# Designing a nanobody against lumazine synthase

A protein surface rich in charged side chains is already well served by water. A binder has to displace that water, offer partners to the polar groups it buries, and fit whatever nonpolar surface lies between them. That is the problem at this site on 6,7-dimethyl-8-ribityllumazine synthase from Bacteroidales, where a helix bearing both acidic and basic residues lies beside a strand. All structures and binding outcomes here are computed predictions, with no experimental measurement behind them.

Target sequence: MSTILNTNGTALQVPQLMPQADGRFIIITADWNPKVTYALRDGATDVLEKAGVKPENIVCLSVPGTVELVNAAAVAIDSVKNGMPTAAVIVIGCVIRGDTPHFDYVCQIAAQGTAELNAKGKAPVIFGVLTVDNLQQALDRAGGVLGNKGAEAACAAIYMANFPHLL

Starting nanobody: EVQLVESGGGVVQPGGSLRLSCAASGSIGIHGSRAWYRQAPGKQRELVALIFSFAGTDSADSVKGRFTISRVNAKDTVYLQMNSLRPEDTALYYCYMRRKSIGYDDHYWGQGTLVTVSS

Folding the sequences together gives this model.
Amino acid sequence: MSTILNTNGTALQVPQLMPQADGRFIIITADWNPKVTYALRDGATDVLEKAGVKPENIVCLSVPGTVELVNAAAVAIDSVKNGMPTAAVIVIGCVIRGDTPHFDYVCQIAAQGTAELNAKGKAPVIFGVLTVDNLQQALDRAGGVLGNKGAEAACAAIYMANFPHLL
Amino acid sequence: EVQLVESGGGVVQPGGSLRLSCAASGSIGIHGSRAWYRQAPGKQRELVALIFSFAGTDSADSVKGRFTISRVNAKDTVYLQMNSLRPEDTALYYCYMRRKSIGYDDHYWGQGTLVTVSS
């Protein structure tokens, strides 16, 4: 069993990637709130590397904001490069509540779009989008006192990449 | 173009020690993971030891307690201390560095250094 400590006092259990689940792990990161989102991305890539995903199969891409994650994921779930299919997609974003309803619409687009993609039963799309009331809540979950939600998302991605091979 | 250059490989008897070094030809910065991989003849490349982007290190179970990865940030240099070497550790050892910053993520591989453990 391999263990990563992402926060004080919390051990993250990293699953092993099954050989049959080998494929491309595509991390799509929103540039909005980049200090948070790229900390989440780094936690995710560290977990994938520890789990034995080949570095060339850890694909990091950027999009302008959280709304764009859905279209990028839709393109990514069907993608194949050099004969290597997509094993999982991780969408990473950070939406901080402001004074207008913009927060609610962005969160709805990301959540509903991810759910729709996953209902297709193709490569899993892991929701690594923080939806928070302030920046400190986001920092706490991006390598702070509450761990790294990007690292947790990568663990879920490995589990879901393995899942079809357990049936 | 940044290149990684490994050194320190060679022939050693079982139970011996070697220290591998990996230096970057230019600045990669201090952020991102660093690792050593190895590939024995007829086998797939495997992770040996890893320095995480956010903290800490880990080693493959097969070398845990015998191999230690470390880095010197000021020199963009990564080391692998290999103790209690066994014939099954014979392989070509590759240095890997992942350069991360806001908005980008780059990969660098060395050409490999051969370690042979034989009596």

Numbering runs sequentially along each chain, without an antibody numbering scheme. At the start, the nanobody's CDR2 lies against the target's Asp46 and Lys50, while its CDR3 reaches from Pro55 across to Tyr38. Each mutant is made from, and compared with, the best design so far, called the current lead. Edits always refer to the nanobody.

## Ser33→Lys/Asp105→Ser

This pair is expected to hurt binding. In the current lead, Ser33 of CDR1 hydrogen-bonds to the target's Glu49, and Asp105 of CDR3 rests against the target's Cys60. The mutant has no reliable modelled pose, so its contacts cannot tell us which edit is responsible. The starting design stays.

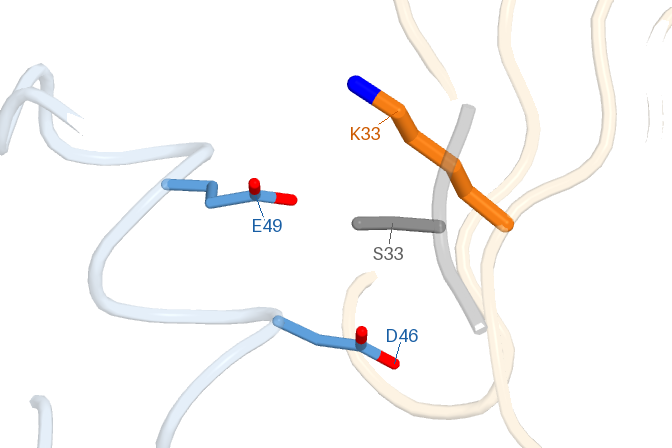
Ser33→Lys near the target's Asp46 and Glu49, with the old side chain gray, the new one orange and target residues blue. Only one of the repeated predictions is pictured each time, with dashes for its possible hydrogen bonds; only those that persist from model to model count as bonds in the text.

## Gly103→Arg/Asp105→Glu

The mutant is expected to be a weaker binder and is set aside. Gly103 in CDR3 only grazes the target's Tyr38 and Ser62. Arginine adds bulk and restricts the backbone, while glutamate lengthens the side chain beside the target's Cys60. Either might disturb the loop, but the mutant's placement is too uncertain to say.

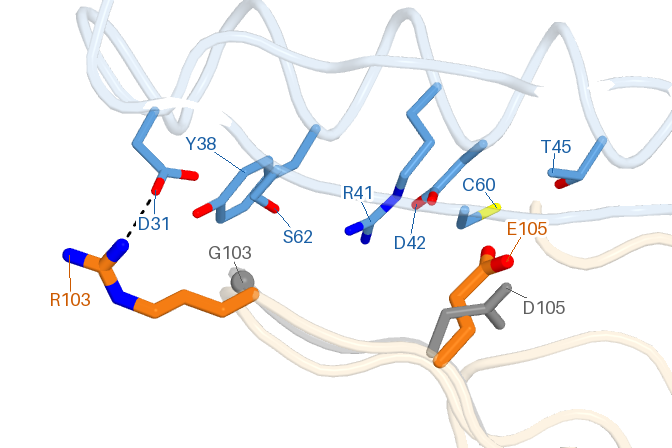
Asp105→Glu and Gly103→Arg, with target residues including Tyr38, Arg41, Cys60 and Ser62.

## Ser33→Lys/Arg98→Tyr

These edits are also expected to hurt, leaving the current lead unchanged. Arg98 in CDR3 forms a salt bridge with the target's Glu49, and both packs against Ile58 and hydrogen-bonds to its backbone. Tyrosine has neither the charge nor the multiple hydrogen-bond donors of arginine. That is a plausible cost, although no dependable pose emerges and Lys33 may contribute.

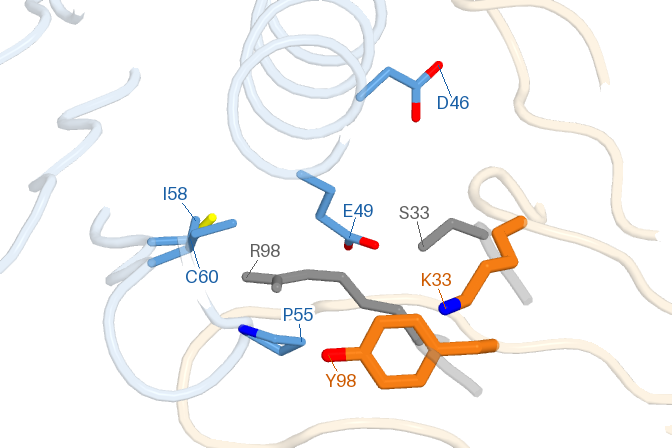
Arg98→Tyr and Ser33→Lys, with the target's Asp46, Glu49, Pro55, Ile58 and Cys60.

## Ile30→Ser/His107→Leu

This combination is expected to help, and it becomes the current lead. Position 30 in CDR1 makes no lasting target contact with either residue. In CDR3, His107 touches the target's Pro55, whereas Leu107 covers both Pro55 and Glu56. Leucine's nonpolar branches may suit the proline ring better, though the edits are not tested separately. Nearby, the nanobody's Arg98 moves its hydrogen bond from the target backbone at Ile58 to Pro55.

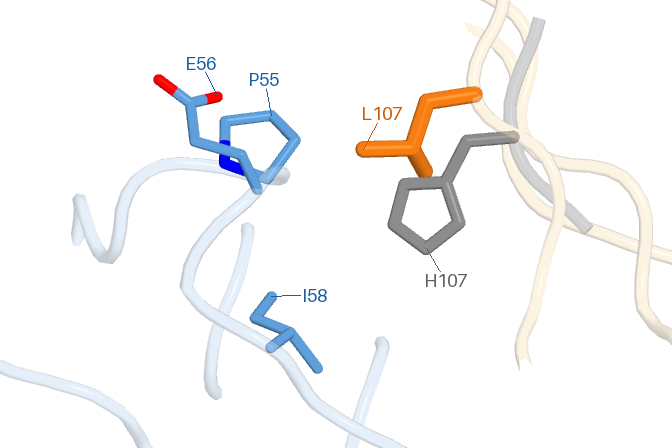
His107→Leu beside the target's Pro55, Glu56 and Ile58.

## Arg98→Tyr/Tyr104→Trp

A much weaker binder is expected here, so neither edit is kept. Arg98 again gives up its charge pairing with the target's Glu49, and a larger ring replaces Tyr104, which in CDR3 lies on the target's Val59 and Leu61. The model cannot place the mutant with confidence. Tyr98 has now fared poorly with different partners, which suggests that the arginine matters.

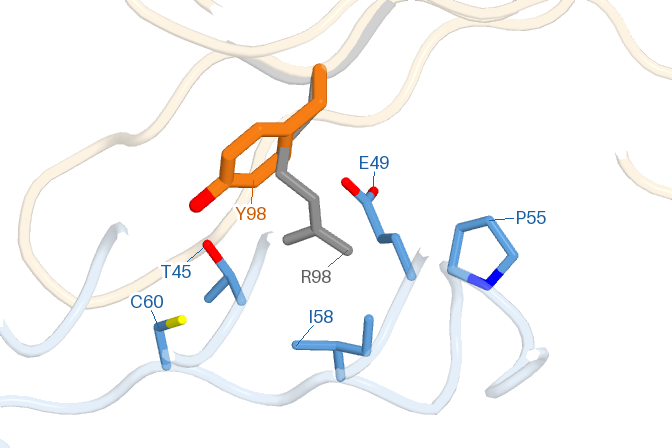
Arg98→Tyr, laid onto the earlier design's pose, with the target's Thr45, Glu49, Pro55, Ile58 and Cys60.

## Ser33→Lys/Tyr104→Arg

Together these are expected to make a stronger binder, and both carry forward. Where Ser33 offers one hydrogen bond to the target's Glu49, Lys33 forms salt bridges with Asp46 and Glu49 and hydrogen-bonds to Thr45. Arg104 gives up tyrosine's packing and sits near the target's like-charged Lys81.

The lysine is therefore the likelier source of the gain, as a long cationic side chain suits neighbouring carboxylates. Yet it also appears in the earlier weaker mutants, so its value seems to depend on the accompanying residues.

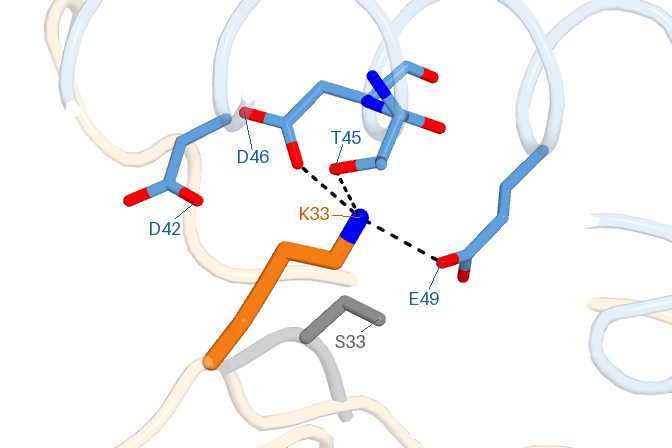
Ser33→Lys among the target's Asp42, Thr45, Asp46 and Glu49.

## Lys100→Tyr/Arg104→Tyr/Asp105→Ser

This CDR3 remodelling is expected to help and gives the new current lead. Lys100 has a salt bridge to the target's Asp31 but lies close to its positive Arg41. Tyr100 instead packs on Arg41 and Cys60. Restoring Tyr104 removes the like-charge approach to the target's Lys81, though the ring only brushes the strand.

Ser105 loses aspartate's salt bridge to the target's Arg41 but keeps the backbone-to-backbone hydrogen bond with Cys60, and the nanobody's Gly103 gains a hydrogen bond to the target's Ser62. Better packing and less repulsion may outweigh the lost ion pairs.

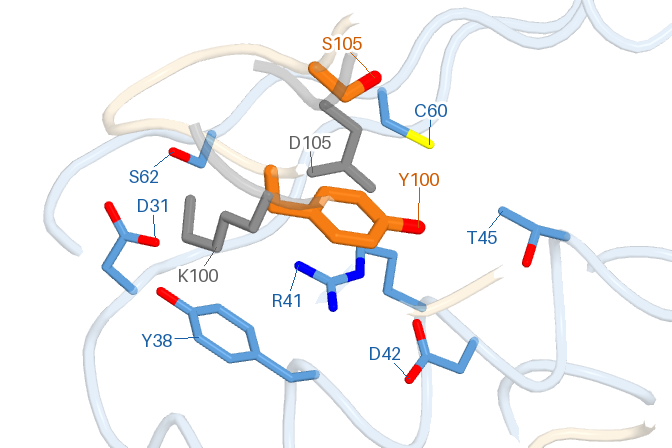
Lys100→Tyr and Asp105→Ser, with target residues including Asp31, Arg41, Cys60 and Ser62.

## Tyr100→Val/Leu107→His

These edits are expected to hurt severely and are dropped. Valine is probably too short to replace the tyrosine over the target's Arg41 and Cys60, and histidine undoes the leucine packing at Pro55 and Glu56. With no trustworthy pose, the loss cannot be divided between them.

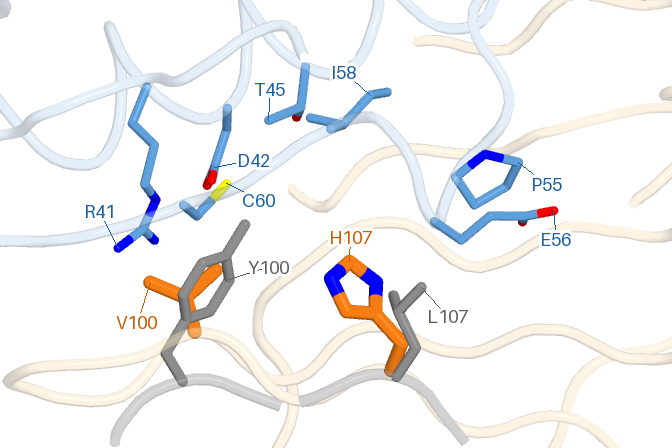
Tyr100→Val and Leu107→His, laid onto the earlier design's pose, with target residues including Arg41, Pro55, Glu56 and Cys60.

## His31→Asp/Tyr96→His/Arg99→Gln

The mutant is expected to be a stronger binder and takes over as the current lead. In CDR1, His31 has no stable contact, whereas Asp31 forms a salt bridge with the target's Arg41. In CDR3, His96 keeps tyrosine's contact with the target's Pro55 but loses those with Glu49. Position 99 engages the target neither before nor after.

The new ion pair is an attractive explanation, but the whole pose shifts too. The nanobody's Phe52 gains packing on the target's Asp42 and Thr45, while Lys33 loses its bridge to the target's Asp46.

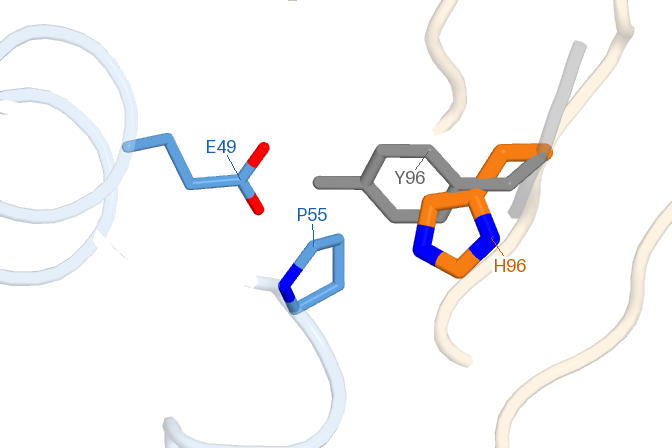
Tyr96→His beside the target's Glu49 and Pro55.

## Leu50→Phe

This single edit is expected to hurt badly, so leucine stays. Leu50 in CDR2 packs on the target's Asp46 and Glu49, but Phe50 touches only Asp46. The nanobody's Ser59 also loses its backbone hydrogen bond to the target's Lys50. Both side chains are hydrophobic, so shape is the probable cause: a rigid ring seems to fit this helix less well than a branched chain.

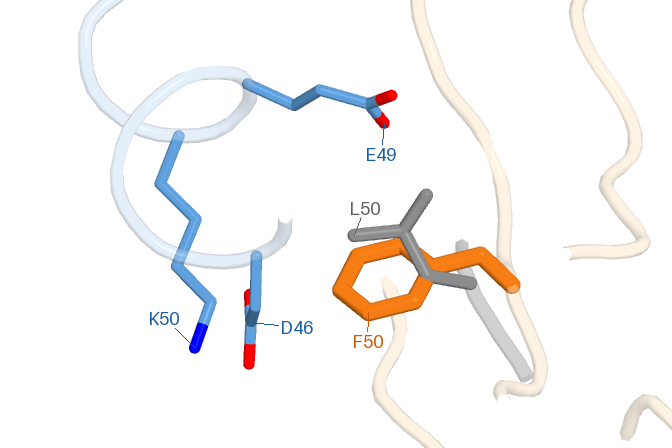
Leu50→Phe beside the target's Asp46, Glu49 and Lys50.

## Thr57→Tyr/Leu107→Val

The expectation is a far weaker binder, and the current lead stands. Position 57 in CDR2 makes no steady contact as threonine or tyrosine. Val107, one carbon shorter than leucine, loses the packing on the target's Pro55 and Glu56. Lost reach is the simplest reading, although an indirect effect of Tyr57 remains possible.

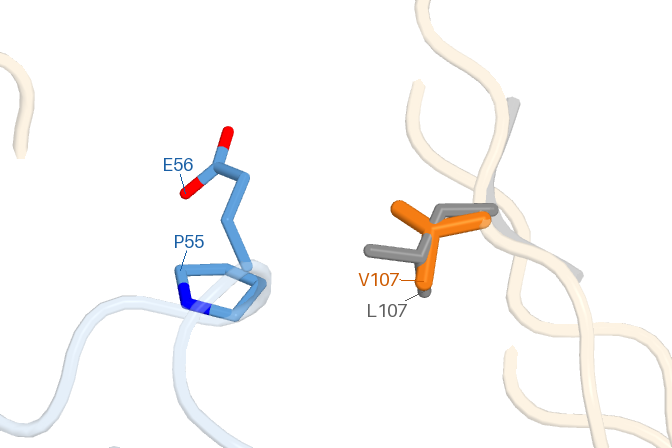
Leu107→Val beside the target's Pro55 and Glu56.

## Gly32→Asn

Asparagine at this CDR1 position is expected to help, and the edit is kept. Neither residue makes a persistent contact with the target, so the contacts do not explain the gain. Replacing glycine might steady the loop between the nanobody's Asp31 and Lys33, but that is conjecture.

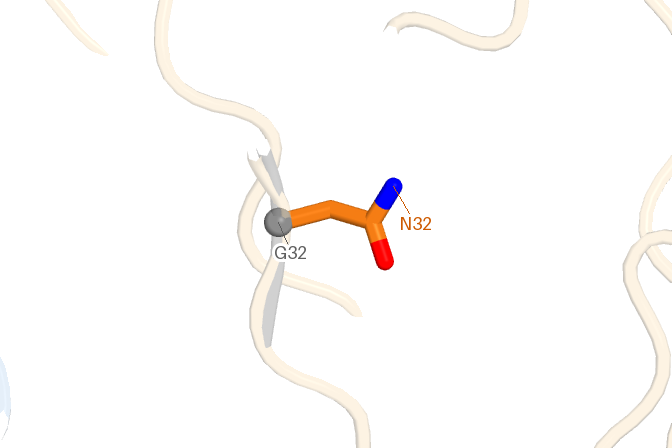
Gly32→Asn, with no target residue close enough to be drawn.

## Phe52→Arg/Ser105→Trp

This pair is expected to hurt greatly and is discarded. Arg52 in CDR2 gains a salt bridge with the target's Asp46 but loses phenylalanine's packing on Asp42 and Thr45. Trp105 spreads over the target's Ile58, Val59 and Cys60, and still hydrogen-bonds to the Cys60 backbone, but the backbone-to-backbone bond is gone. The nanobody's Phe54 also leaves the target's Tyr38. New contacts apparently fail to repay the fit they displace.

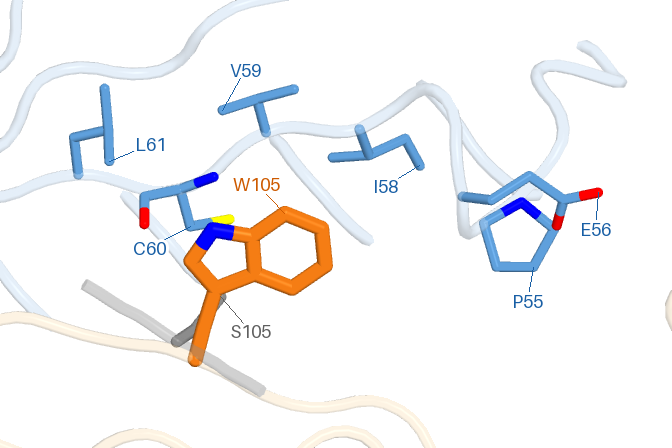
Ser105→Trp, with target residues including Ile58, Val59, Cys60 and Leu61.

## Thr57→Tyr/Tyr100→Asp/Tyr104→Trp

The mutant is expected to be a much weaker binder and is not retained. Thr57 has no steady contact and Tyr104 only skims the strand, while Tyr100 packs on the target's Arg41 and Cys60. Aspartate could in principle pair with that arginine, but cannot supply the ring's surface. No credible pose tests this reasoning, and both other edits also occur in earlier weaker mutants.

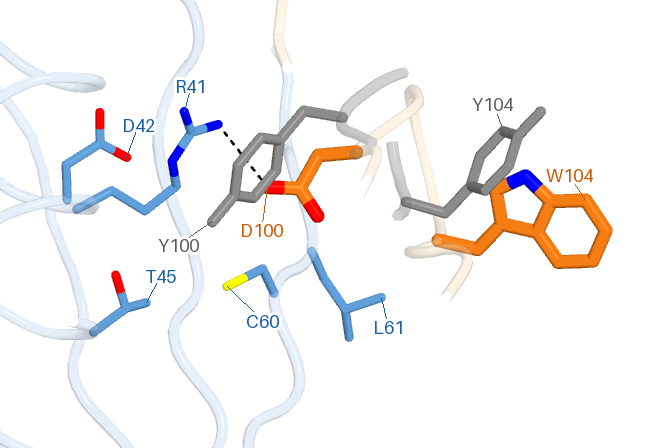
Tyr100→Asp and Tyr104→Trp, with the target's Arg41, Asp42, Thr45, Cys60 and Leu61.

## Asp31→Trp/Arg98→Ile/Tyr104→Arg

These edits are expected to hurt substantially, and the current lead remains. Trp31 exchanges the salt bridge to the target's Arg41 for broad packing and a hydrogen bond to Thr45. Ile98 touches only the target's Pro55, and its side chain cannot replace arginine's hydrogen bonds to the backbone at Pro55 and Ile58. Arg104 finds no steady partner. The pose shifts, with the nanobody's Lys33 leaving the target's Glu49 for Asp42, which suggests that the lost polar contacts help set the alignment.

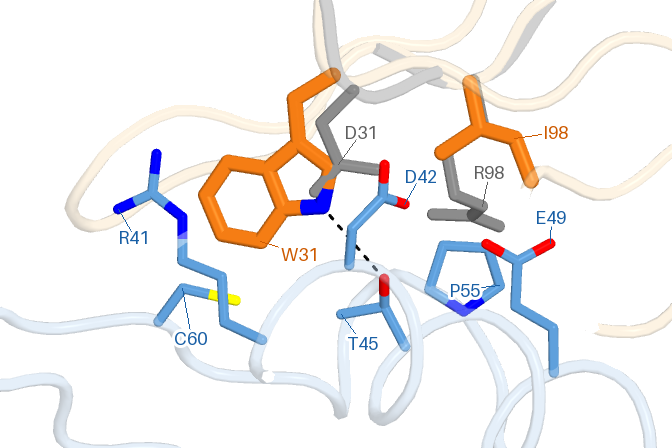
Asp31→Trp and Arg98→Ile, with the old binder laid onto the new pose and target residues including Arg41, Thr45, Pro55 and Cys60.

## Tyr100→Ala/Gly103→Ser

A far weaker binder is expected, so these edits are dropped. Ala100 loses the packing on the target's Arg41 and Cys60. Ser103 merely brushes the target's Leu61, losing glycine's backbone hydrogen bonds to Ser62, and the nanobody's Ser105 lets go of the Cys60 backbone. CDR3 seems to loosen from the strand, through the missing ring, the loss of glycine's flexibility, or both.

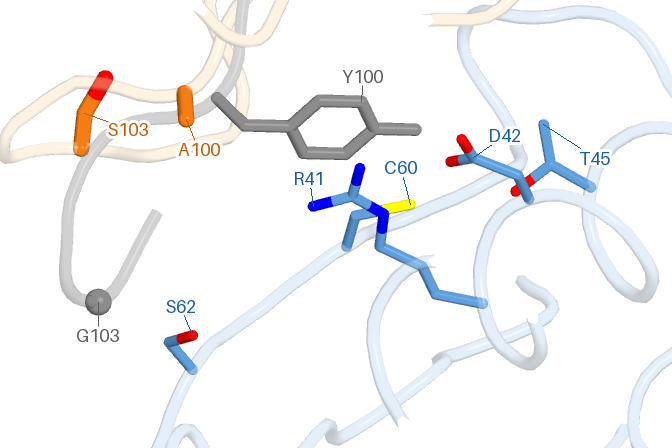
Tyr100→Ala and Gly103→Ser, with target residues including Arg41, Cys60 and Ser62.

## What the target asks of a binder

The best design is the lead reached with Gly32→Asn. It has a confidently modelled interface and is expected to be a much stronger binder than the start. Altogether it carries Ile30→Ser/His31→Asp/Gly32→Asn/Ser33→Lys/Tyr96→His/Arg99→Gln/Lys100→Tyr/Asp105→Ser/His107→Leu.

Final nanobody: EVQLVESGGGVVQPGGSLRLSCAASGSIGSDNKRAWYRQAPGKQRELVALIFSFAGTDSADSVKGRFTISRVNAKDTVYLQMNSLRPEDTALYYCHMRQYSIGYSDLYWGQGTLVTVSS

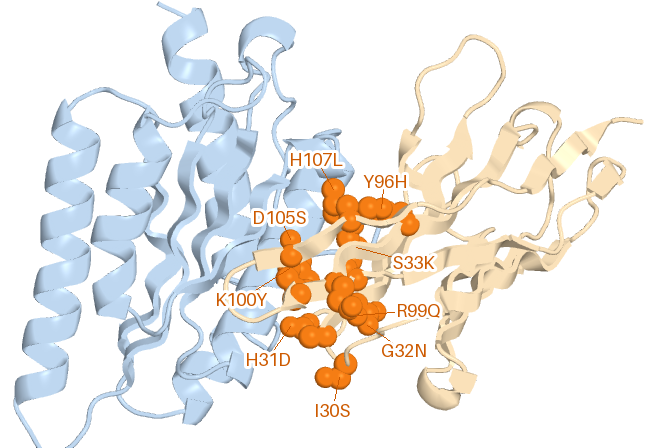
The final complex, with the target pale blue, the binder pale orange and side chains that differ from the start as orange spheres.

Along the helix, the predictions favor complementary charges in CDR1: the nanobody's Asp31 opposite the target's Arg41, and Lys33 opposite its Glu49, with Asn32 between them. CDR2 supplies shaped nonpolar packing, through a branched Leu50 and aromatic Phe52 and Phe54.

Along the strand, they favor Arg98 donating hydrogen bonds to the target backbone, an aromatic Tyr100 over the target's Arg41 and Cys60, and small residues, Gly103 and Ser105, whose backbones pair with the target's Ser62 and Cys60. The target's Pro55 gathers the nanobody's His96, framework Tyr37 and Trp109, and a side chain with leucine's reach at 107.

The predictions argue against phenylalanine at nanobody position 50, replacing Arg98, shrinking 100 or 107, and adding bulk at 103 or 105. Only the first is isolated by a single edit, so the others are less certain. Nor do they favor trading established packing or backbone pairing for an extra salt bridge or a larger ring.